# Minibinder design review: a bacterial UPF0033 domain-containing protein

The target was a UPF0033 domain-containing protein from bacteria.

Target sequence: MTENITPDETLDCSGLSCPMPLLKTKKFIGGMKSGQVLEVISTDPGTKNDLPAFAKKGGHEFLGTKDEDGRSKLYLKVK

Starting binder sequence: SPYNMSTEELKRRIREIVDEIPPSFRRFIARQLGVDAKPEEVTDAMLDRLAAIIRERHPAELELLQ

A model of the two together, with the target as the first chain:
């Protein structure tokens, strides 16, 4: 479950609307190494469907979502 | 600097994003232009309008499109 995921990096997109969470994630991943785990924090409800689709299309592994205090924490493993 | 990007370069970058993250950018297009367009339905005229809107009103998005 997502409770046991320790990310290598955290990207806080709280308060941002589409397309910002995905644009920021895409750019941030470009600076990460293969196998690293990114935690994306978002308050935009569309991110929960968009980020898994982005990960699949890009060959990354989507690890799960954790919802806390009106925020979603989404985890992906960089290819 | 993101302010040095030509309109044609910005349009090309927008086209790439439309193709790469279609659901998220499609919602942005709908919000800005009032039309729901599939990636293949995004015209050059729409790209002109999006480029102008982003440059004038969305500097944070402009910087990320670099």
């Amino acid at each position: 479950m997502t409770e046991n995921i320790t990310p290598d990096e955290t990207l806080d997109c709280s308060g941002l609307s589409c397309p910002m969470p995905l644009l920021k994630t895409k750019k941030f991943i470009g600076g990460m190494k293969s196998g690293q785990v990114l935690e994306v924090i978002s308050t935009d409800p569309g991110t929960k469907n968009d980020l898994p689709a982005f990960a699949k299309k890009g060959g990354h592994e989507f690890l799960g979502t954790k919802d806390e205090d009106g925020r979603s924490k989404l985890y992906l493993k960089v290819k | 600097s993101p302010y040095n990007m030509s309109t044609e370069e910005l349009k090309r970058r927008i086209r790439e994003i439309v193709d790469e993250i279609p659901p998220s950018f499609r919602r942005f297009i709908a919000r800005q232009l009032g039309v729901d367009a599939k990636p293949e339905e995004v015209t050059d005229a729409m790209l002109d309008r999006l480029a102008a809107i982003i440059r004038e009103r969305h500097p944070a998005e402009l910087e990320l499109l670099q």

Every gain, loss and unchanged result below, like every structure, was estimated by computation rather than measured.

## Trial 1: F25W

F25W left predicted affinity about the same, and the starting design remained the parent sequence. In the binder's second helix, either aromatic ring rested on target Pro19. Binder Leu65 gained contact with target Leu23 while binder Leu64 lost target Met20, so the larger ring brought no evident net benefit.

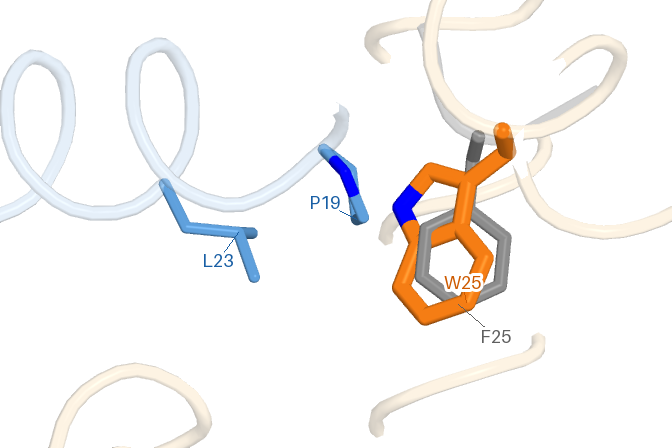
F25W beside target Pro19 and Leu23, with the old side chain in gray, the new one in orange and target residues in blue. Throughout, dashed lines are the polar contacts of just the one model drawn; the text counts only contacts that most of the models share.

## Trial 2: F28Y

F28Y scored about level with the parent sequence and was not kept. Tyrosine preserved this second-helix contact with target Pro19 and also reached Cys18, while binder Glu20 gained a backbone hydrogen bond to target Lys57. Packing lost elsewhere, against target Leu23, Lys26 and Phe54, may have offset these additions.

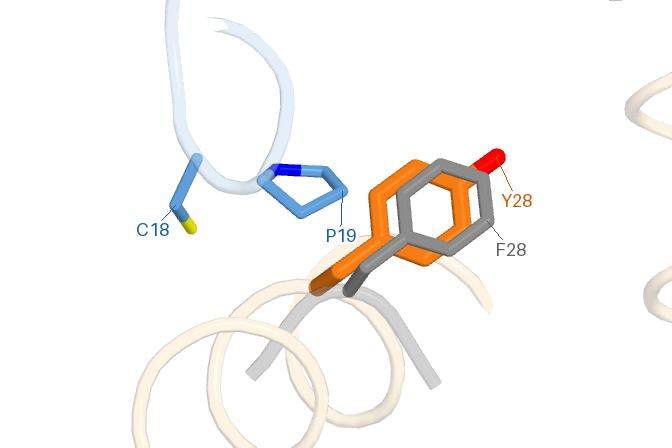
F28Y with target Cys18 and Pro19.

## Trial 3: E63Q

E63Q was expected neither to help nor to hurt, and was set aside. Glu63, in the binder's fourth helix, had made a backbone hydrogen bond to target Lys27, whereas glutamine only grazed that residue. Neither the bond nor the negative charge appeared important.

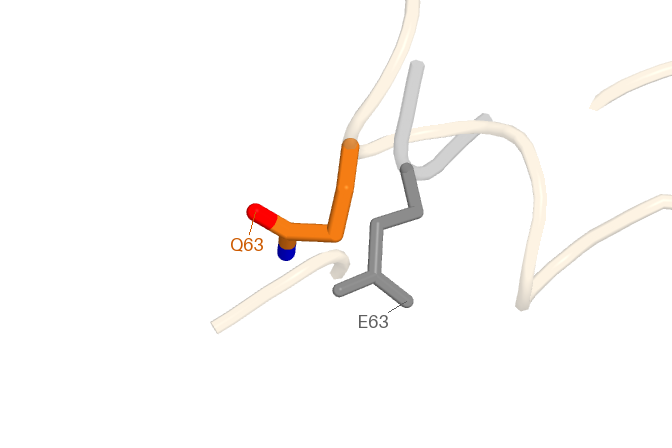
E63Q, with no target residue near enough to be drawn.

## Trial 4: I21V/R27P/E61D

The I21V/R27P/E61D variant was predicted to bind more weakly and was dropped. In the parent sequence, the binder's loop residue Ile21 lay against target Leu22, Leu23 and Phe54, binder Arg27 formed a salt bridge with target Asp50, and binder Glu61 touched target Met20.

The variant could not be placed reliably on the target. Valine offers less hydrophobic surface, proline removes the charge and can disrupt a helix, and aspartate has a shorter reach, but no single replacement could be blamed.

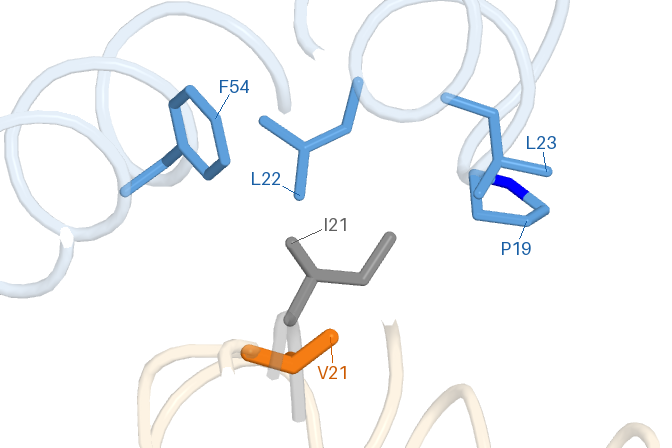
I21V with target Pro19, Leu22, Leu23 and Phe54.

## Trial 5: E20Y/S24H/F25I

Predicted affinity was lower with E20Y/S24H/F25I, so the parent sequence stood. Binder Glu20 had formed a salt bridge with target Lys26, binder Ser24 had met target Leu22 and Asp50, and binder Phe25 had covered target Pro19. With no dependable model of the new complex, lost charge pairing, crowding by histidine and poorer packing all remained possible causes.

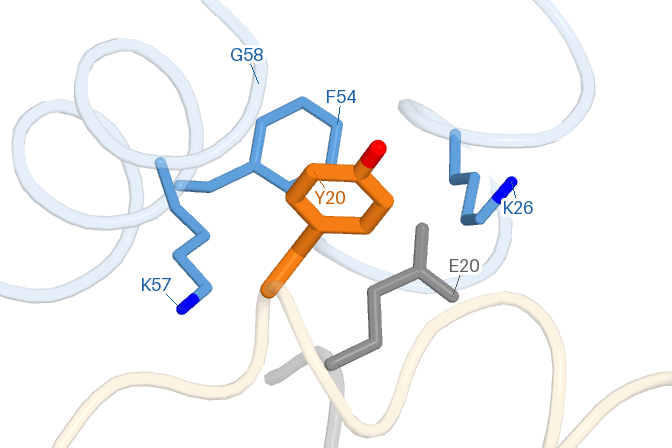
E20Y with target Lys26, Phe54, Lys57 and Gly58.

## Trial 6: E61M

With E61M, the design was predicted to bind far more tightly, and it became the parent sequence. Glutamate at this fourth-helix position had touched only target Met20, whereas methionine lay across Pro19, Met20 and Leu23. These residues form a nonpolar patch, so a flexible hydrophobic side chain probably improved packing while avoiding the cost of burying a charge. The gain came even though binder Ile17 lost contact with target Lys26.

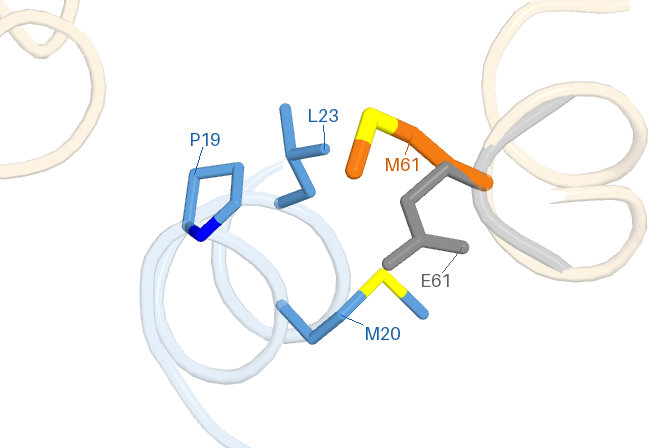
E61M with target Pro19, Met20 and Leu23.

## Trial 7: S24V

S24V scored far below the parent sequence and was rejected. In the binder's second helix, Ser24 had sat against target Pro19, Leu22 and Asp50, hydrogen bonding to the aspartate. Valine kept those neighbors without the bond, and binder Ile21 lost contact with target Leu23, although binder Arg27 reached target Cys18. The branched side chain may have fitted poorly in this confined spot and disturbed nearby packing.

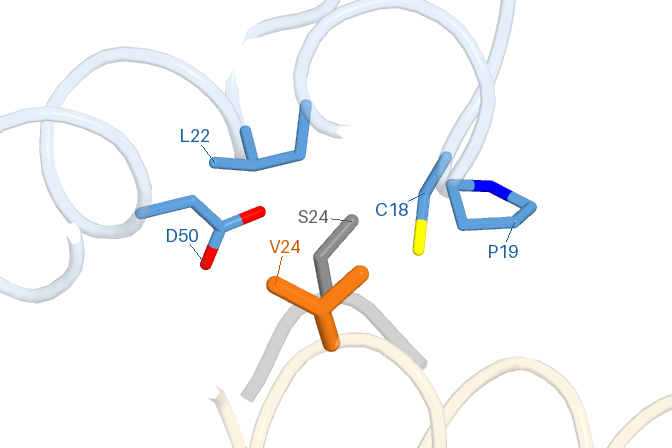
S24V with target Cys18, Pro19, Leu22 and Asp50.

## Trial 8: F25M

Predicted affinity was higher with F25M, which was carried forward. Methionine rested on target Pro19 just as phenylalanine had, and binder Ser24 no longer leaned on target Asp50. A flexible chain might suit the proline better than a rigid aromatic ring, but the contacts did not explain the gain.

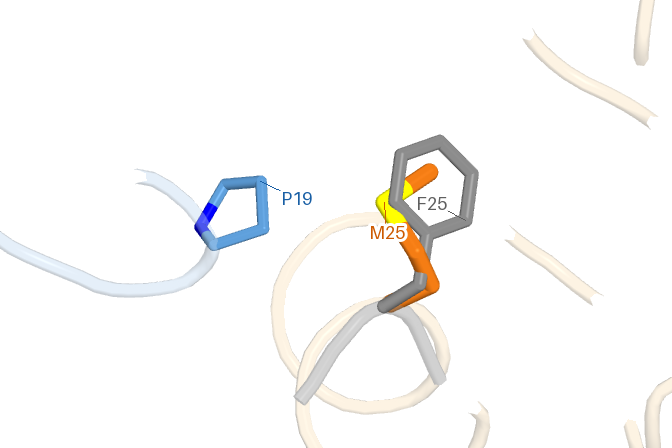
F25M beside target Pro19.

## Trial 9: L64V

The L64V variant was expected to be a much weaker binder and was discarded. From the fourth helix, binder Leu64 had spanned target Met20, Leu23 and Lys24. Valine met only target Lys24 and Lys27, and the binder adopted a different pose. The shorter side chain probably could not reach the hydrophobic patch that helped hold this helix in place.

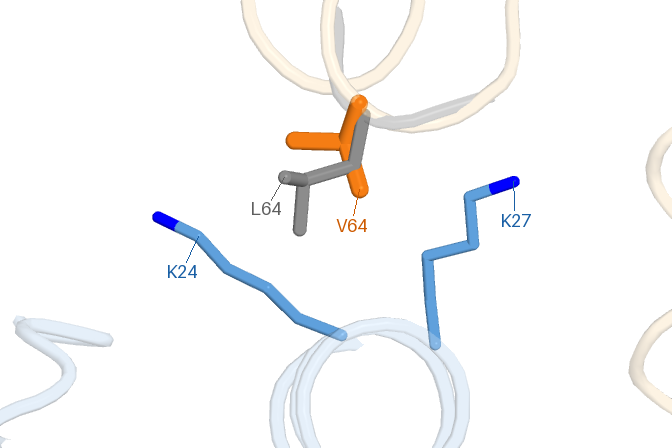
L64V with target Lys24 and Lys27, the old binder superimposed on the new pose.

## Trial 10: I17A/P23D/E63P

I17A/P23D/E63P scored above the parent sequence and took its place. In the first helix, binder Ala17 retained little of isoleucine's contact with target Leu23. Binder Asp23 put a negative charge near target Asp50, which proline had only brushed, and binder Pro63 restored the backbone hydrogen bond to target Lys27.

Elsewhere, binder Phe28 gained target Cys18 and binder Leu64 gained target Lys27. These additions may have outweighed the lost packing and the like charges, but this trial could not assign credit to one replacement.

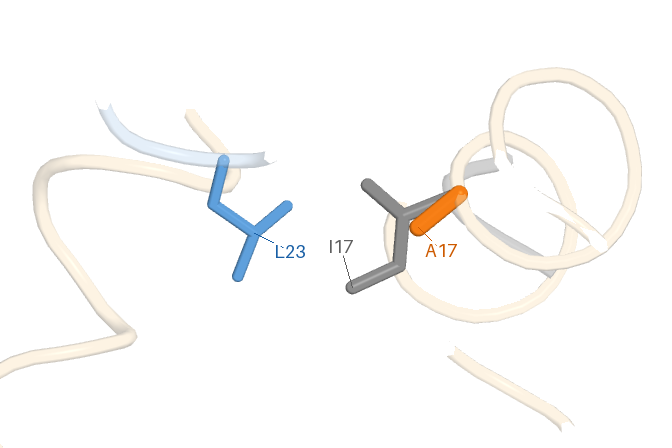
I17A beside target Leu23.

## Trial 11: L64M

L64M made little difference to predicted affinity, so leucine stayed. Methionine reached the same target residues: Met20, Leu23, Lys24 and Lys27. Alongside the valine result, this suggested that the position needed a hydrophobic side chain of sufficient length, with some freedom in shape.

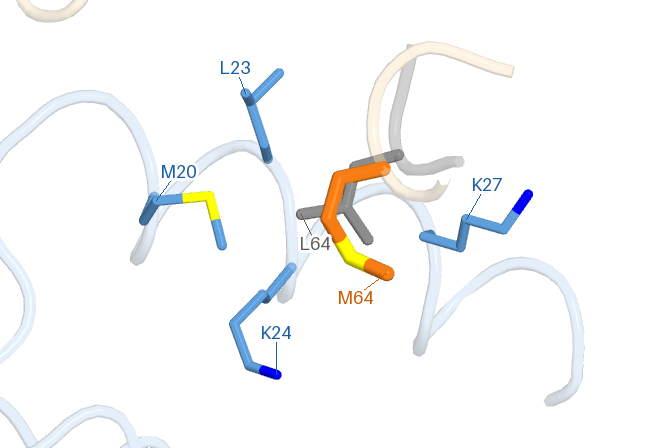
L64M with target Met20, Leu23, Lys24 and Lys27.

## Trial 12: S24N

S24N was expected to hurt binding greatly and was not adopted. Asparagine kept serine's contacts with target Pro19 and Leu22, added Cys18 and hydrogen bonded to Asp50. Binder Phe28, however, lost its own contact with target Cys18. As with valine, crowding was a plausible cause, and a hydrogen bond to the aspartate was evidently not enough to compensate.

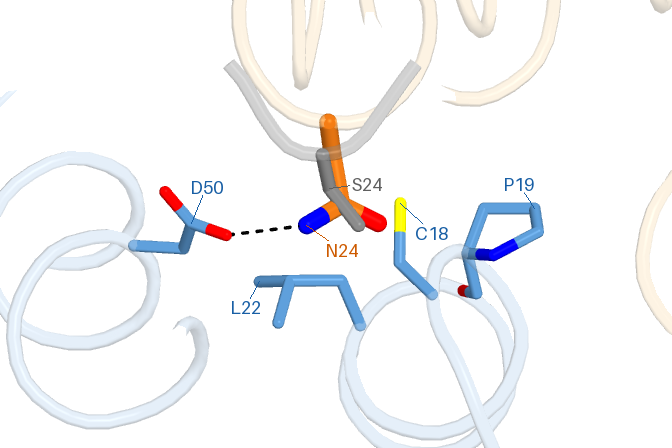
S24N with target Cys18, Pro19, Leu22 and Asp50.

## Trial 13: E20T

The E20T variant was predicted to bind about as tightly as the parent sequence, which was retained. At the end of the binder's first helix, threonine gave up the salt bridge to target Lys26 but still lay against it and also reached target Phe54. The added packing may have balanced the lost charge pair.

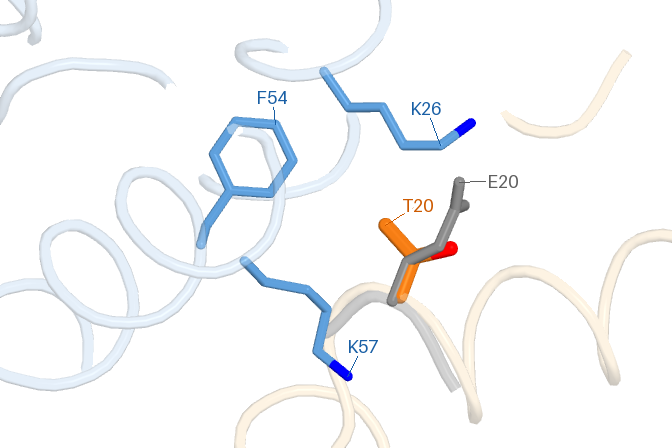
E20T with target Lys26, Phe54 and Lys57.

## Trial 14: E20G/F28L/R31M

Predicted affinity was far lower for E20G/F28L/R31M, and none of the replacements was kept. Binder Gly20 lost both packing and the salt bridge with target Lys26, and binder Leu28 held target Pro19 but not Cys18. Binder Arg31 had hydrogen bonded to the backbone of target Cys18, whereas methionine found no lasting partner. The bond between binder Pro63 and target Lys27 also disappeared. These losses probably added up, though their shares could not be separated.

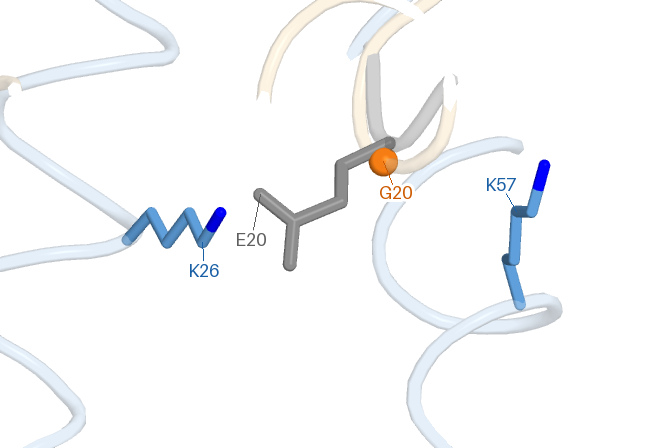
E20G with target Lys26 and Lys57.

## Trial 15: A60I

A60I scored on a par with the parent sequence and was left out. In the fourth helix, isoleucine settled against target Met20, which alanine had scarcely reached, while binder Phe28 lost target Cys18. Extra hydrophobic bulk here offered no apparent net advantage.

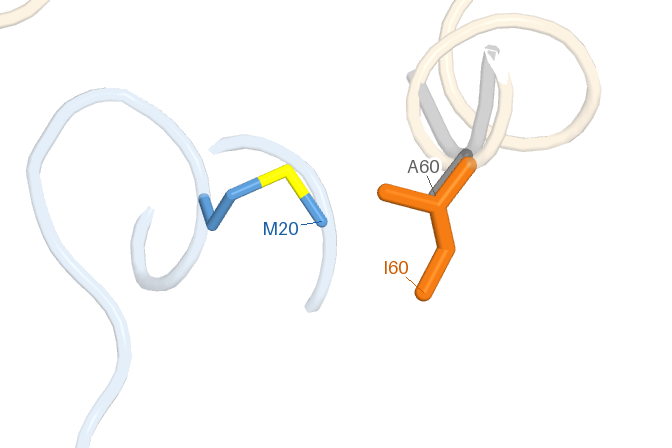
A60I beside target Met20.

## Trial 16: S24P

S24P was expected to be roughly neutral, and serine was retained. Proline kept target Pro19 and Leu22 and added Asp50. Binder Arg27 replaced Phe28 against target Cys18, binder Met61 lost target Pro19, and binder Asp19 lost its backbone hydrogen bond to target Lys57. Because proline cannot donate a hydrogen bond, its tolerance suggested that compact shape mattered more at binder position 24 than bonding to the aspartate.

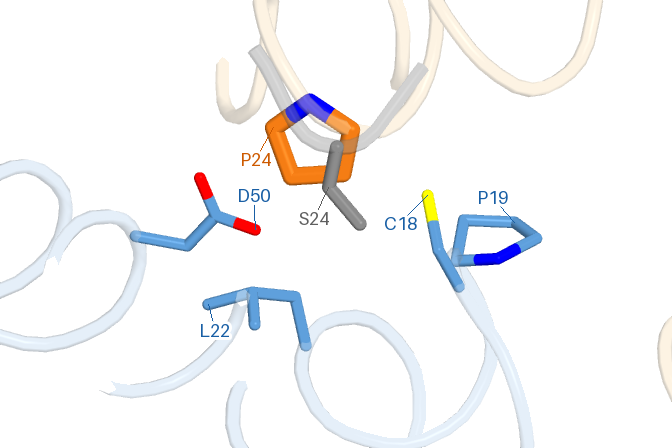
S24P with target Cys18, Pro19, Leu22 and Asp50.

## Trial 17: P63E

The reversion P63E left predicted affinity essentially unchanged, and proline stayed. Glutamate lost the backbone hydrogen bond to target Lys27, and binder Ser24 lost contact with target Leu22. The result implied that the gain in trial 10 owed more to I17A, P23D or both than to E63P.

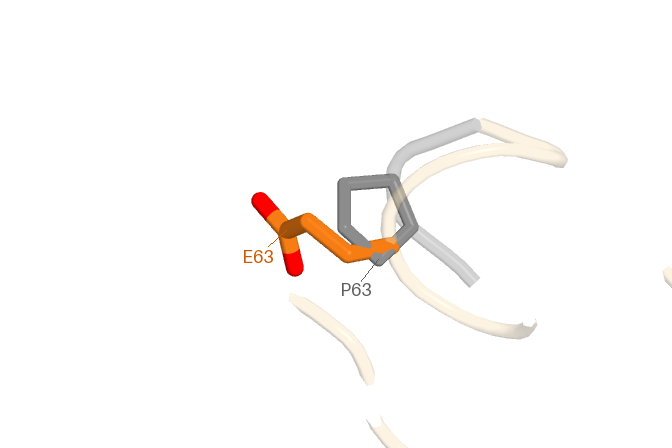
P63E, with no target residue close enough to show.

## Trial 18: L65F

The L65F variant was expected to be a comparable binder and was not carried forward. Near the end of the fourth helix, both side chains rested on target Leu23, but with phenylalanine present, binder Met61 lost its contact there. The ring may simply have traded one contact for another.

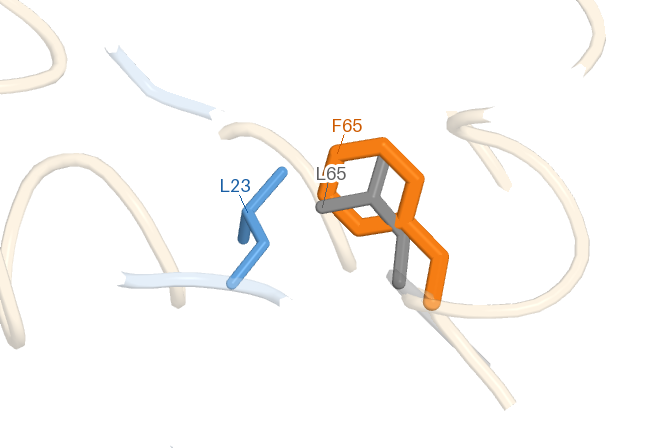
L65F beside target Leu23.

## The final design and what the predictions favored

The best design was the parent sequence established in trial 10. It carried I17A/P23D/F25M/E61M/E63P and was predicted to bind far more tightly than the starting design, with a confidently modelled interface.

Final binder sequence: SPYNMSTEELKRRIREAVDEIPDSMRRFIARQLGVDAKPEEVTDAMLDRLAAIIRERHPAMLPLLQ

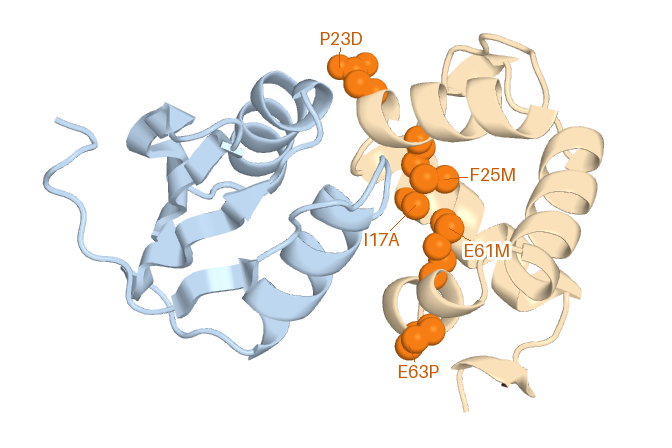
The whole final complex, with the target in pale blue, the binder in pale orange and side chains that differ from the start as orange spheres.

Above all, the predictions favored hydrophobic coverage of target Pro19, Met20 and Leu23, with methionine at binder position 61 and leucine or methionine at 64. Methionine was preferred at binder position 25, joining Phe28 on target Pro19, while binder Ile21 covered target Leu22, Leu23 and Phe54. Binder position 24 called for a compact residue, either serine or proline.

The favored design also kept polar links from binder Asp19, Glu20, Arg27 and Arg31 to target Lys57, Lys26, Asp50 and Cys18, respectively. Threonine could stand in for Glu20, and the individual worth of the other links was not isolated. Binder positions 60, 63 and 65 tolerated the replacements tried.

The predictions argued against an acidic residue at binder position 61, a side chain as short as valine at 64, and valine or asparagine at 24. They also disfavored removing polar links and trimming the neighboring hydrophobic side chains at the same time.